Shaping an antibody to a gene transfer agent family protein

How can an antibody cover a greasy patch of helix while also satisfying the charges and backbone groups around it? That was the chemical problem posed by our target, a gene transfer agent family protein from Asticcacaulis. Burying nonpolar surface is generally favorable, but a polar group taken out of water needs a new partner.

The target had this sequence: MSASDTPLINKARGEVVACIGGKDLRLCVTLKALAELETHFDVTGFEALAAKLATMGAKDVWAVLKALVLDEIELPVLHISLAEAIEAIVAAFRAMNDD

The starting antibody Fv was: VH: QVQLVQSGAEVKKPGASVKVSCKASGYNFEAGVIHWVRQAPGQGLEWMGWIFPLAGTTNYAQKVQGRVTMTADTSTSTAYMDLRSLRSDDTAVYYCARNLYGGGLDVWGQGTTVTVSS VL: DIVMTQTPLSLSVTPGQPASISCKSSQSLLDKDGDTYLYWYLQKPGQPPQLLIYEVSNRASGVPDRFSGSGSGTDFTLKISRVEAEDVGIYYCMQGHGGTGTFGQGTKVEIK

Here is the predicted structure of the unmutated complex.
Amino acid sequence: MSASDTPLINKARGEVVACIGGKDLRLCVTLKALAELETHFDVTGFEALAAKLATMGAKDVWAVLKALVLDEIELPVLHISLAEAIEAIVAAFRAMNDD
Amino acid sequence: QVQLVQSGAEVKKPGASVKVSCKASGYNFEAGVIHWVRQAPGQGLEWMGWIFPLAGTTNYAQKVQGRVTMTADTSTSTAYMDLRSLRSDDTAVYYCARNLYGGGLDVWGQGTTVTVSS
Amino acid sequence: DIVMTQTPLSLSVTPGQPASISCKSSQSLLDKDGDTYLYWYLQKPGQPPQLLIYEVSNRASGVPDRFSGSGSGTDFTLKISRVEAEDVGIYYCMQGHGGTGTFGQGTKVEIK
Repeated sequence: MSASDTPLINKARGEVVACIGGKDLRLCVTLKALAELETHFDVTGFEALAAKLATMGAKDVWAVLKALVLDEIELPVLHISLAEAIEAIVAAFRAMNDD
Repeated sequence: QVQLVQSGAEVKKPGASVKVSCKASGYNFEAGVIHWVRQAPGQGLEWMGWIFPLAGTTNYAQKVQGRVTMTADTSTSTAYMDLRSLRSDDTAVYYCARNLYGGGLDVWGQGTTVTVSS
Repeated sequence: DIVMTQTPLSLSVTPGQPASISCKSSQSLLDKDGDTYLYWYLQKPGQPPQLLIYEVSNRASGVPDRFSGSGSGTDFTLKISRVEAEDVGIYYCMQGHGGTGTFGQGTKVEIK
């Protein structure tokens, strides 16, 4: 286990690290991310957003991942599997709930 | 291997309740949505609803709204479907199935036969 | 509720010949997020259903390329280019629009 290979994160803020497209990226469900997702899905409030997350299609997974990534990186240039994206999204929302 | 394993067959009288379990393995249980689908003898598939374990949210088919409760226990990776006030037309095979965002119902349980007879 | 109507309800096919199944929805399945929530399942005799096609035209893992889906809006089609004995069973379309689900009535496909 090497601390030098893991990005520094603020766990109290709900940040997590996920390996996406071969890179370790920081993710967080910020207020900005939630506002972006509410706009994308055209919903208001977390309960309505959660219902959309449960039923969203594969194209929406990309928009959600983009909203959660803190690092300034071009996600389209990474070879990201659907499974990687989903796992990263779940980790970020799980960390928000653990706060 | 992703797997959904359901509880055994049940025989019930009208007015009783039944609770069917669906234990998931081989994937992150919170990452997917568990749907419940039933099939009466000789009939087609009927969607009953889903539960999203990560958010604790559910959505039920109108036909069973008010009689069904879907729950999930993330510590055991198990989903439950509780159907109350059973009627003879609730006799069916009950399936749980996983939806992993955009992929449809790609893994199905083996089915649980529920027989409601007076 | 969205009604899903399949035609035909029964199909008898000579091995090696094509088959086509129509599925029509009572309203558009195109969501405002740009996804179309239309799926196809096969239930072989004595088995749980299995996913064939997700989101109109995408084959599920392990599904042979003789299966193809097409359509848009309210009109959808599943095609089998060359029916084989293992393709026998009941085919269902399903909608997932608006966070709900509805299956079509099913189309029984038999050999001969």

Every effect on binding described here came from a computed interface score rather than an experiment, and the structures were computed too. Numbering runs sequentially along each chain, with no antibody scheme. Antibody residues carry VH or VL, and all others belong to the target.

At the start, VH lay against helical surface around target A54, I86 and V90, while VL met the stretch from M56 to D60. Each trial was made on the working design, meaning the best so far, and compared with it.

1. The first trial combined VH W50→Y in CDR-H2 with VL D33→W in CDR-L1, and was predicted to destabilize the complex. The original tryptophan had rested on target A54 and T55, and the aspartate had sat against the like charge of D60. The variant could not be placed reliably, so neither mutation could be singled out. The starting design stayed.

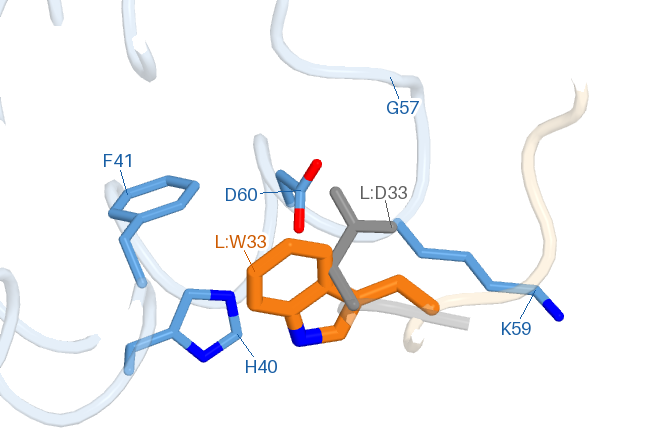
VL D33→W near target H40, K59 and D60, with the old side chain gray, the new one orange and target residues blue. Only one of the repeated predictions is pictured each time, with dashes for its possible hydrogen bonds; the text follows the consensus of the predictions, so the two can differ.

2. VL D35→N, in CDR-L1, left the score essentially unchanged. The aspartate had touched target G57 and K59 and hydrogen-bonded to the G57 backbone, but lay near the negative D60. The neutral amide bonded to D60 instead, and the VH L54 backbone gained a bond to N97. Relief of repulsion may have been offset by the lost contacts. The mutation was not kept.

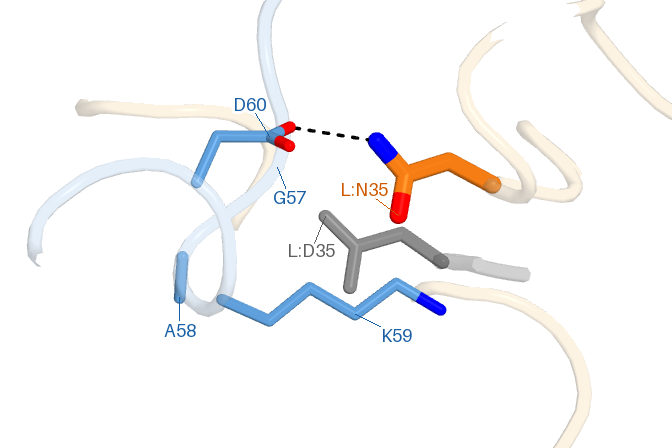
VL D35→N beside target G57, A58, K59 and D60.

3. Pairing VH G102→H in CDR-H3 with VL D35→T gave a predicted loss. The glycine had only grazed target M56, G57 and A58, the same stretch that the aspartate engaged. Histidine may have been too bulky there, but with two mutations and no dependable model, that remained a guess. Both were dropped.

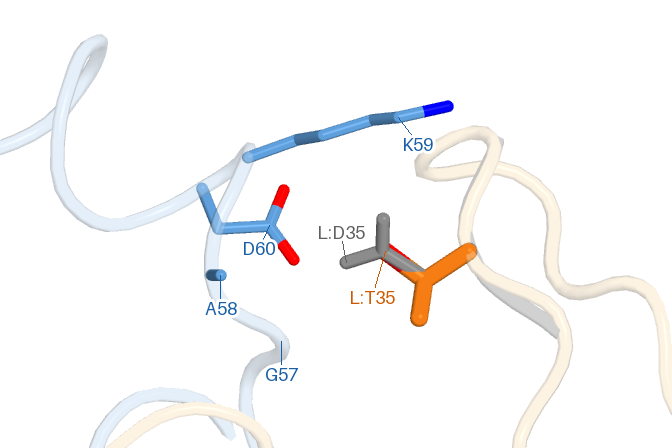
VL D35→T laid onto the earlier design's pose, with target G57 through D60.

4. With VH L54→Y in CDR-H2, predicted binding stayed about level. Leucine had leaned on target V90. Tyrosine instead reached the rings of F46 and F93 and hydrogen-bonded to N97 and the F93 backbone, while VL D31 came near the like charge of D60. A richer set of contacts brought no net advantage, and leucine remained.

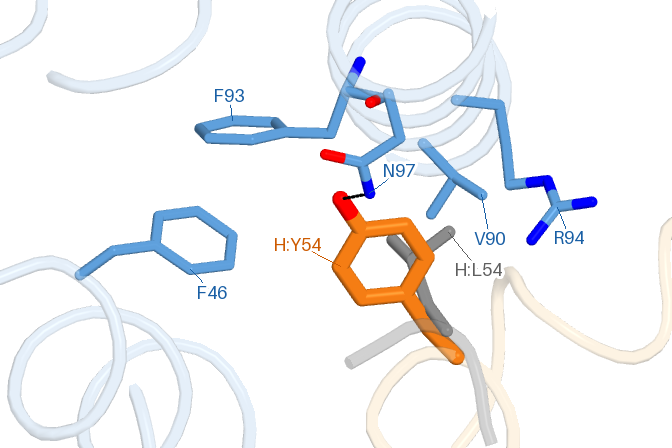
VH L54→Y among target F46, V90, F93 and N97.

5. VH L54→F was predicted neither to stabilize nor to destabilize the complex appreciably. The ring traded target V90 for F93 and R94. Elsewhere, VL D31 approached D60, and VL K32 lost its salt bridge to D42. The position seemed to accept several large side chains without much preference, so the working design was unchanged.

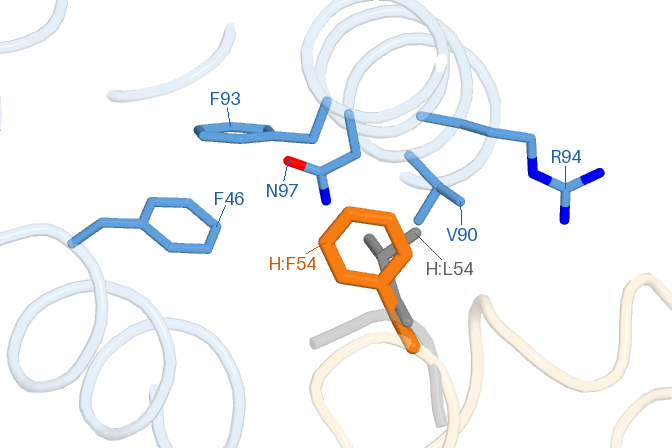
VH L54→F among target V90, F93 and R94.

6. VL D33→H was superior by the score. Where aspartate had pressed a negative charge against target D60, histidine hydrogen-bonded to it, and also lay against H40 and bonded to its backbone. VL D35 gained a bond to the A58 backbone. Turning repulsion into polar pairing probably outweighed the loss of the VL K32 salt bridge to D42 and the approach of VL D31 to D60. This became the working design.

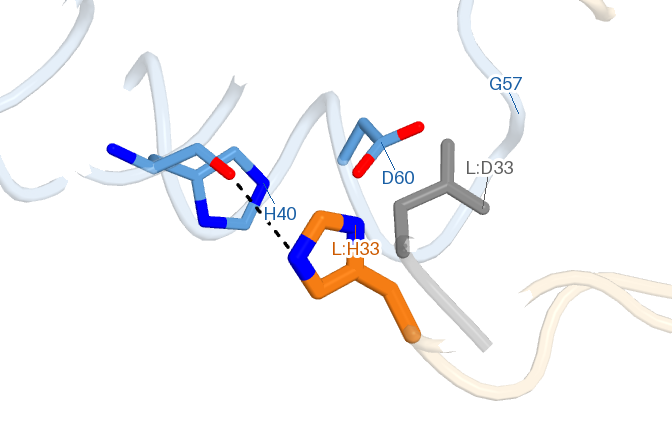
VL D33→H with target H40, G57 and D60.

7. Next came VH N28→T in CDR-H1 with VH G102→L, a large predicted loss. The asparagine had contacted target V90 and R94, and the glycine had made a main-chain hydrogen bond to the M56 backbone. Such a close approach may leave little room for leucine, or for the earlier histidine. However, no trustworthy pose emerged, and neither trial changed the glycine alone. The pair was discarded.

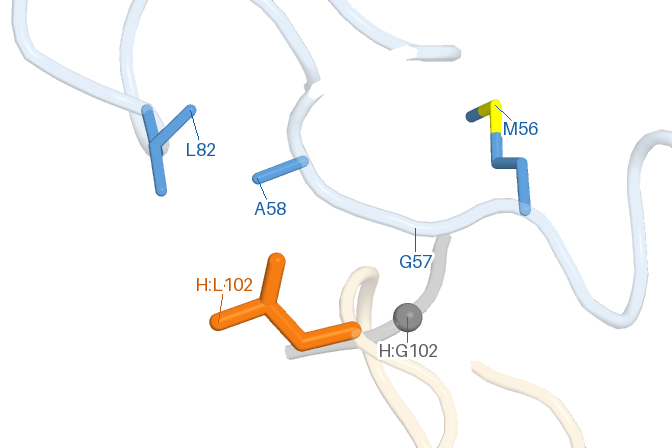
VH G102→L near target M56, G57, A58 and L82.

8. VH L100→I in CDR-H3, together with VL D35→R, was far inferior by the score and was set aside. Leucine had covered target I86, and the aspartate had bonded to the backbone from A58 to D60. Arginine might look attractive beside an acid, yet it is much longer and cannot accept hydrogen bonds as aspartate does. Its share of the loss was unknown, as was the variant's binding geometry.

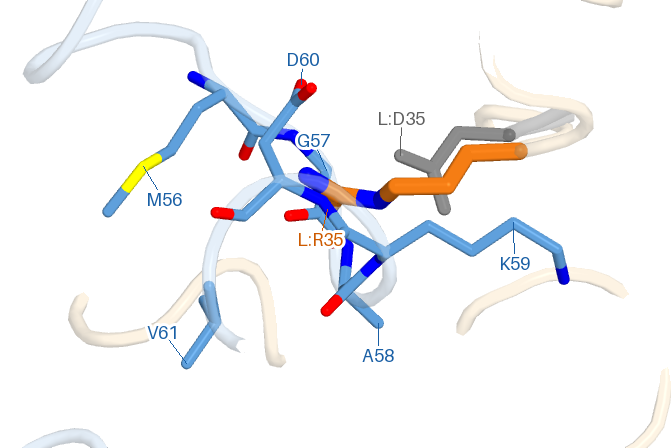
VL D35→R laid onto the earlier design's pose, with target M56 through V61.

9. VL G34→E, in CDR-L1, was predicted to destabilize the complex. Both residues merely brushed target K59, but neighboring VL D35 lost its bonds to the A58 and K59 backbone. VH A31 also left V90, although VH N28 gained a bond to E87. Glycine may have allowed a loop shape that positioned its neighbors, and it was retained.

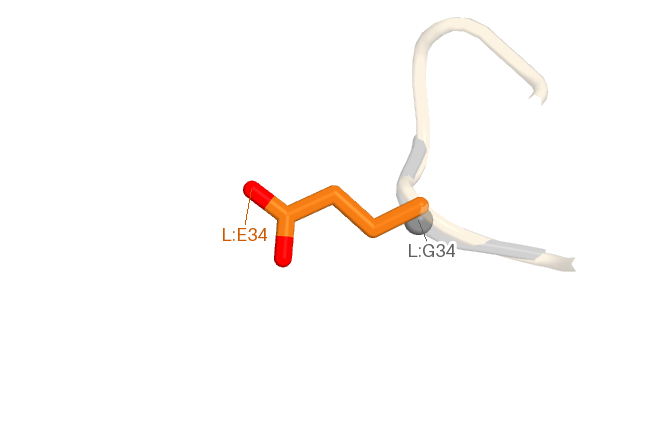
VL G34→E, with the old binder laid onto the new pose and no target residue close enough to draw.

10. VL Y37→V, also in CDR-L1, brought a large predicted loss. Tyrosine had lain over target G57 and hydrogen-bonded to its backbone. Valine is short and has no hydroxyl, so it could probably do neither, though the model was too uncertain to show this. Tyrosine stayed.

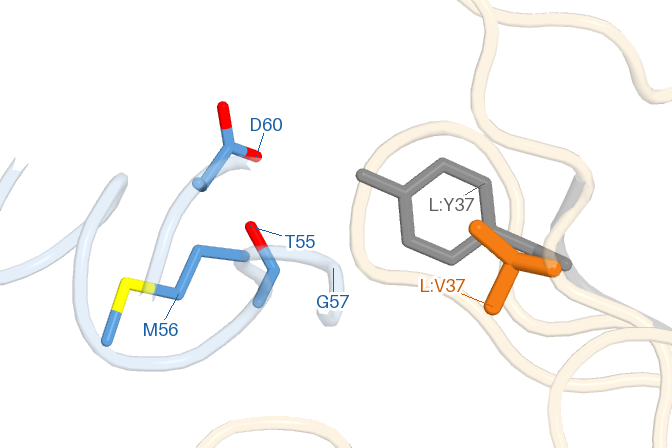
VL Y37→V laid onto the earlier design's pose, with target T55, M56, G57 and D60.

11. VL G34→Y was predicted to destabilize the complex severely and was rejected. Glycine's faint contact with target K59 could hardly explain that, and the variant had no reliable placement. As with glutamate, adding a side chain may have distorted the loop.

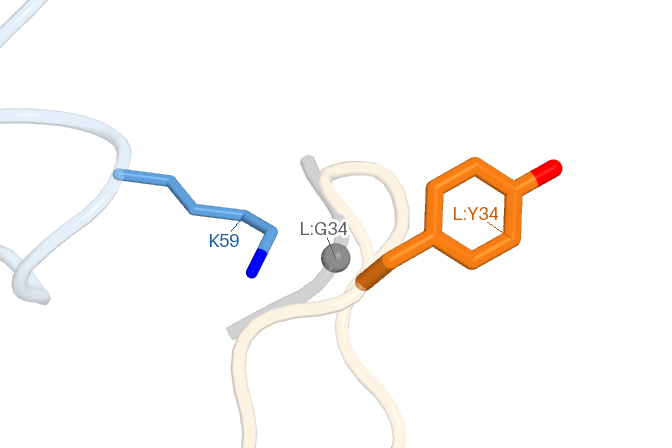
VL G34→Y laid onto the earlier design's pose, near target K59.

12. In CDR-L2, VL E55→I proved far inferior by the score. Glutamate had hydrogen-bonded to the target A58 backbone, which an isoleucine side chain cannot do. Leaving that backbone without a partner was a plausible cause, but no convincing structure was available to check. The working design kept its glutamate.

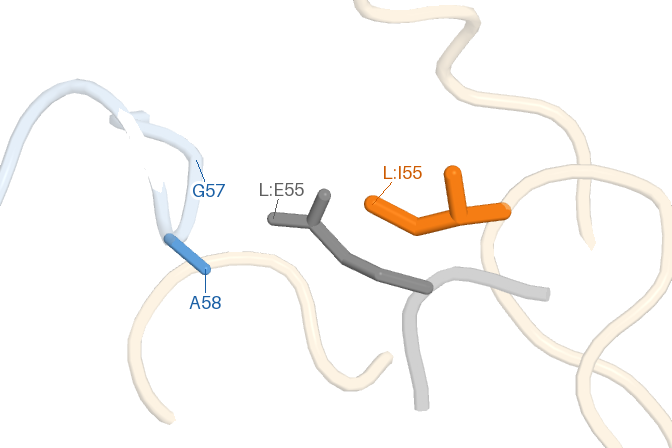
VL E55→I beside target G57 and A58.

13. For VL Y37→Q, the result was a predicted loss. Glutamine bonded to the target T55 backbone but gave up tyrosine's hold on G57, and VL D35 lost its bond to A58. Taken with valine, this suggested that the site needed the reach and flat surface of tyrosine as well as a polar tip. Glutamine was not carried forward.

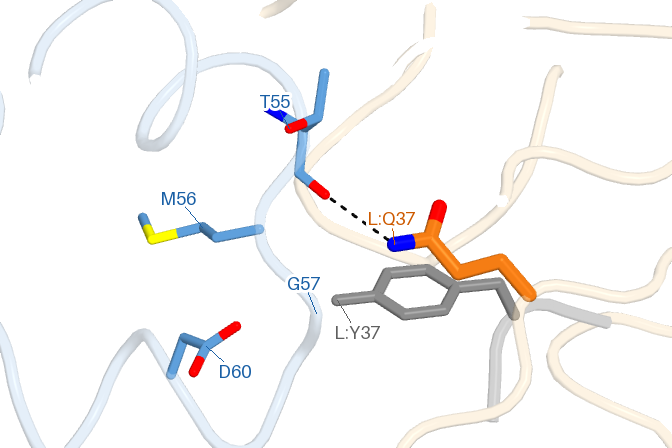
VL Y37→Q near target T55, M56, G57 and D60.

14. VH G103→V, in CDR-H3, was predicted to stabilize the complex. Glycine had made no consistent contact, whereas valine just reached target L82 and I86. So light a touch did not fully explain the gain; valine may have extended the nonpolar cover or restrained the loop. It joined VL H33 in the working design.

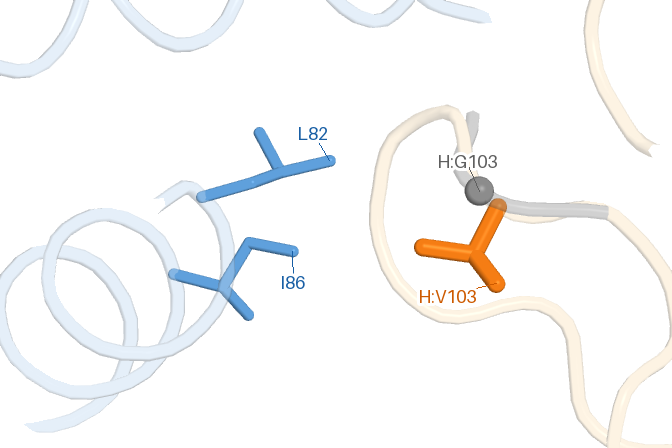
VH G103→V beside target L82 and I86.

15. Two CDR-H1 mutations, VH N28→Y and VH A31→I, produced a large predicted loss. Asparagine had rested on target V90 and R94, hydrogen-bonding to the latter, and alanine had also touched V90. The larger residues may have crowded that helix, but the pose was unresolved and their effects could not be separated. Neither was kept.

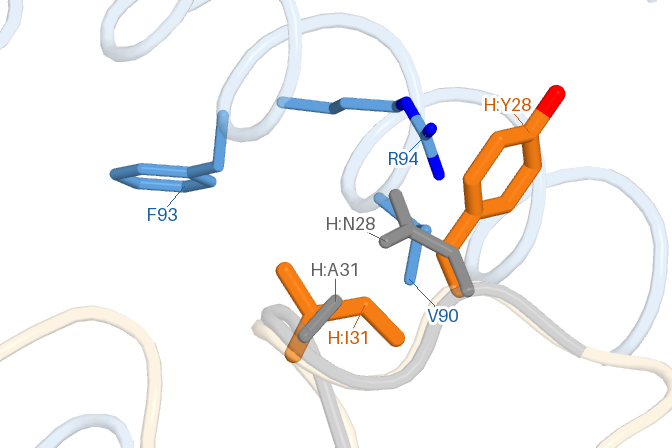
VH N28→Y and VH A31→I laid onto the earlier design's pose, with target V90, F93 and R94.

16. VH L100→Y was on a par with the working design by the score. Tyrosine preserved leucine's contact with target I86 and added a hydrogen bond to E87. That bond may only have replaced bonds to water. Leucine remained.

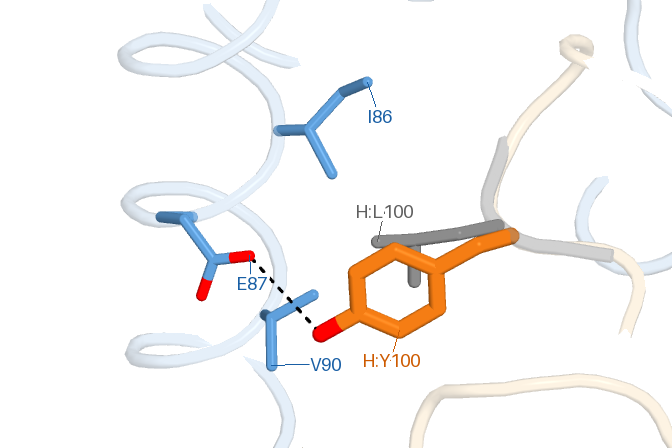
VH L100→Y near target I86, E87 and V90.

17. Combining VH Y101→I in CDR-H3 with VL D35→N yielded a predicted gain, and both were kept. Isoleucine covered target M56 and I86, as tyrosine had. Asparagine retained the A58 and K59 backbone bonds and replaced repulsion from D60 with a hydrogen bond. VH L54 settled on V90 and R94 as VH N28 stopped packing there, and VH T57 met A51 while VH F52 left A50. Since VL D35→N alone had made no clear difference in trial 2, the gain could have come from isoleucine, the pairing or the altered background.

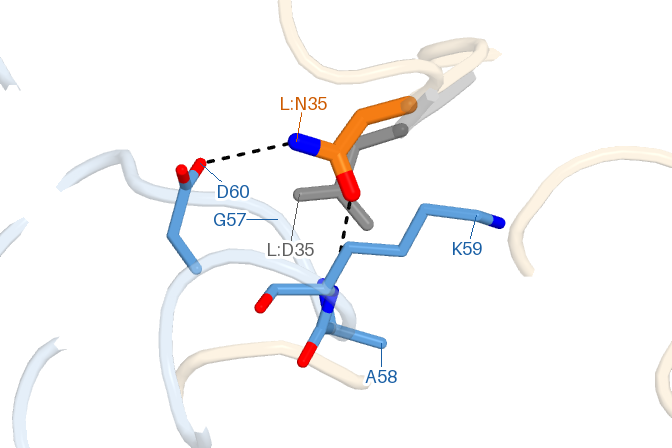
VL D35→N with target G57, A58, K59 and D60.

The best design overall thus carried VL D33→H, VL D35→N, VH Y101→I and VH G103→V. It was far superior to the start by the score, and its interface was modelled with confidence.

Its sequence was: VH: QVQLVQSGAEVKKPGASVKVSCKASGYNFEAGVIHWVRQAPGQGLEWMGWIFPLAGTTNYAQKVQGRVTMTADTSTSTAYMDLRSLRSDDTAVYYCARNLIGVGLDVWGQGTTVTVSS VL: DIVMTQTPLSLSVTPGQPASISCKSSQSLLDKHGNTYLYWYLQKPGQPPQLLIYEVSNRASGVPDRFSGSGSGTDFTLKISRVEAEDVGIYYCMQGHGGTGTFGQGTKVEIK

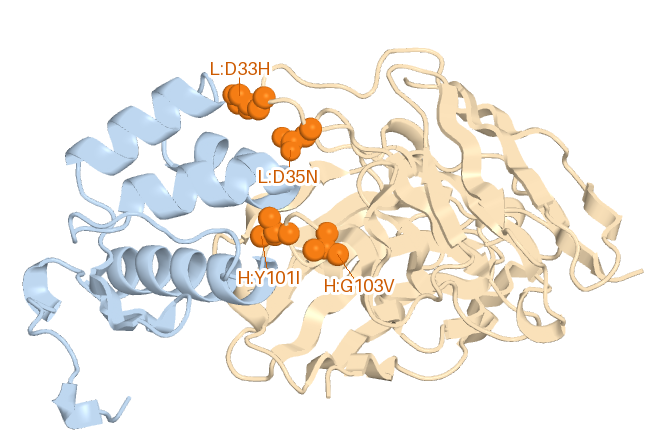
The whole final complex, with the target pale blue, the binder pale orange and the side chains that differ from the start as orange spheres.

What, then, did this target want? Along its polar stretch, the predictions favored hydrogen-bonding partners for D60: histidine at VL 33 and, in the final combination, asparagine at VL 35. They also favored keeping VL Y37 on G57 and VL E55 on the A58 backbone.

Over the helices, they favored nonpolar side chains, with VH L100, VH I101 and VH V103 covering target M56, L82, A83 and I86. VH W50 and VH F52 lay on A54, and VH E30 paired with R94, although none of these three was tested alone. Aromatic rings at VH 54 and VH 100 were tolerated without predicted benefit.

The predictions argued against an acid at VL 33, large side chains in place of VL G34, and removing the groups that bonded to the target backbone. Added bulk at VH 28, VH 31 or VH 102, and threonine or arginine at VL 35, also looked risky, but that evidence came only from paired mutations.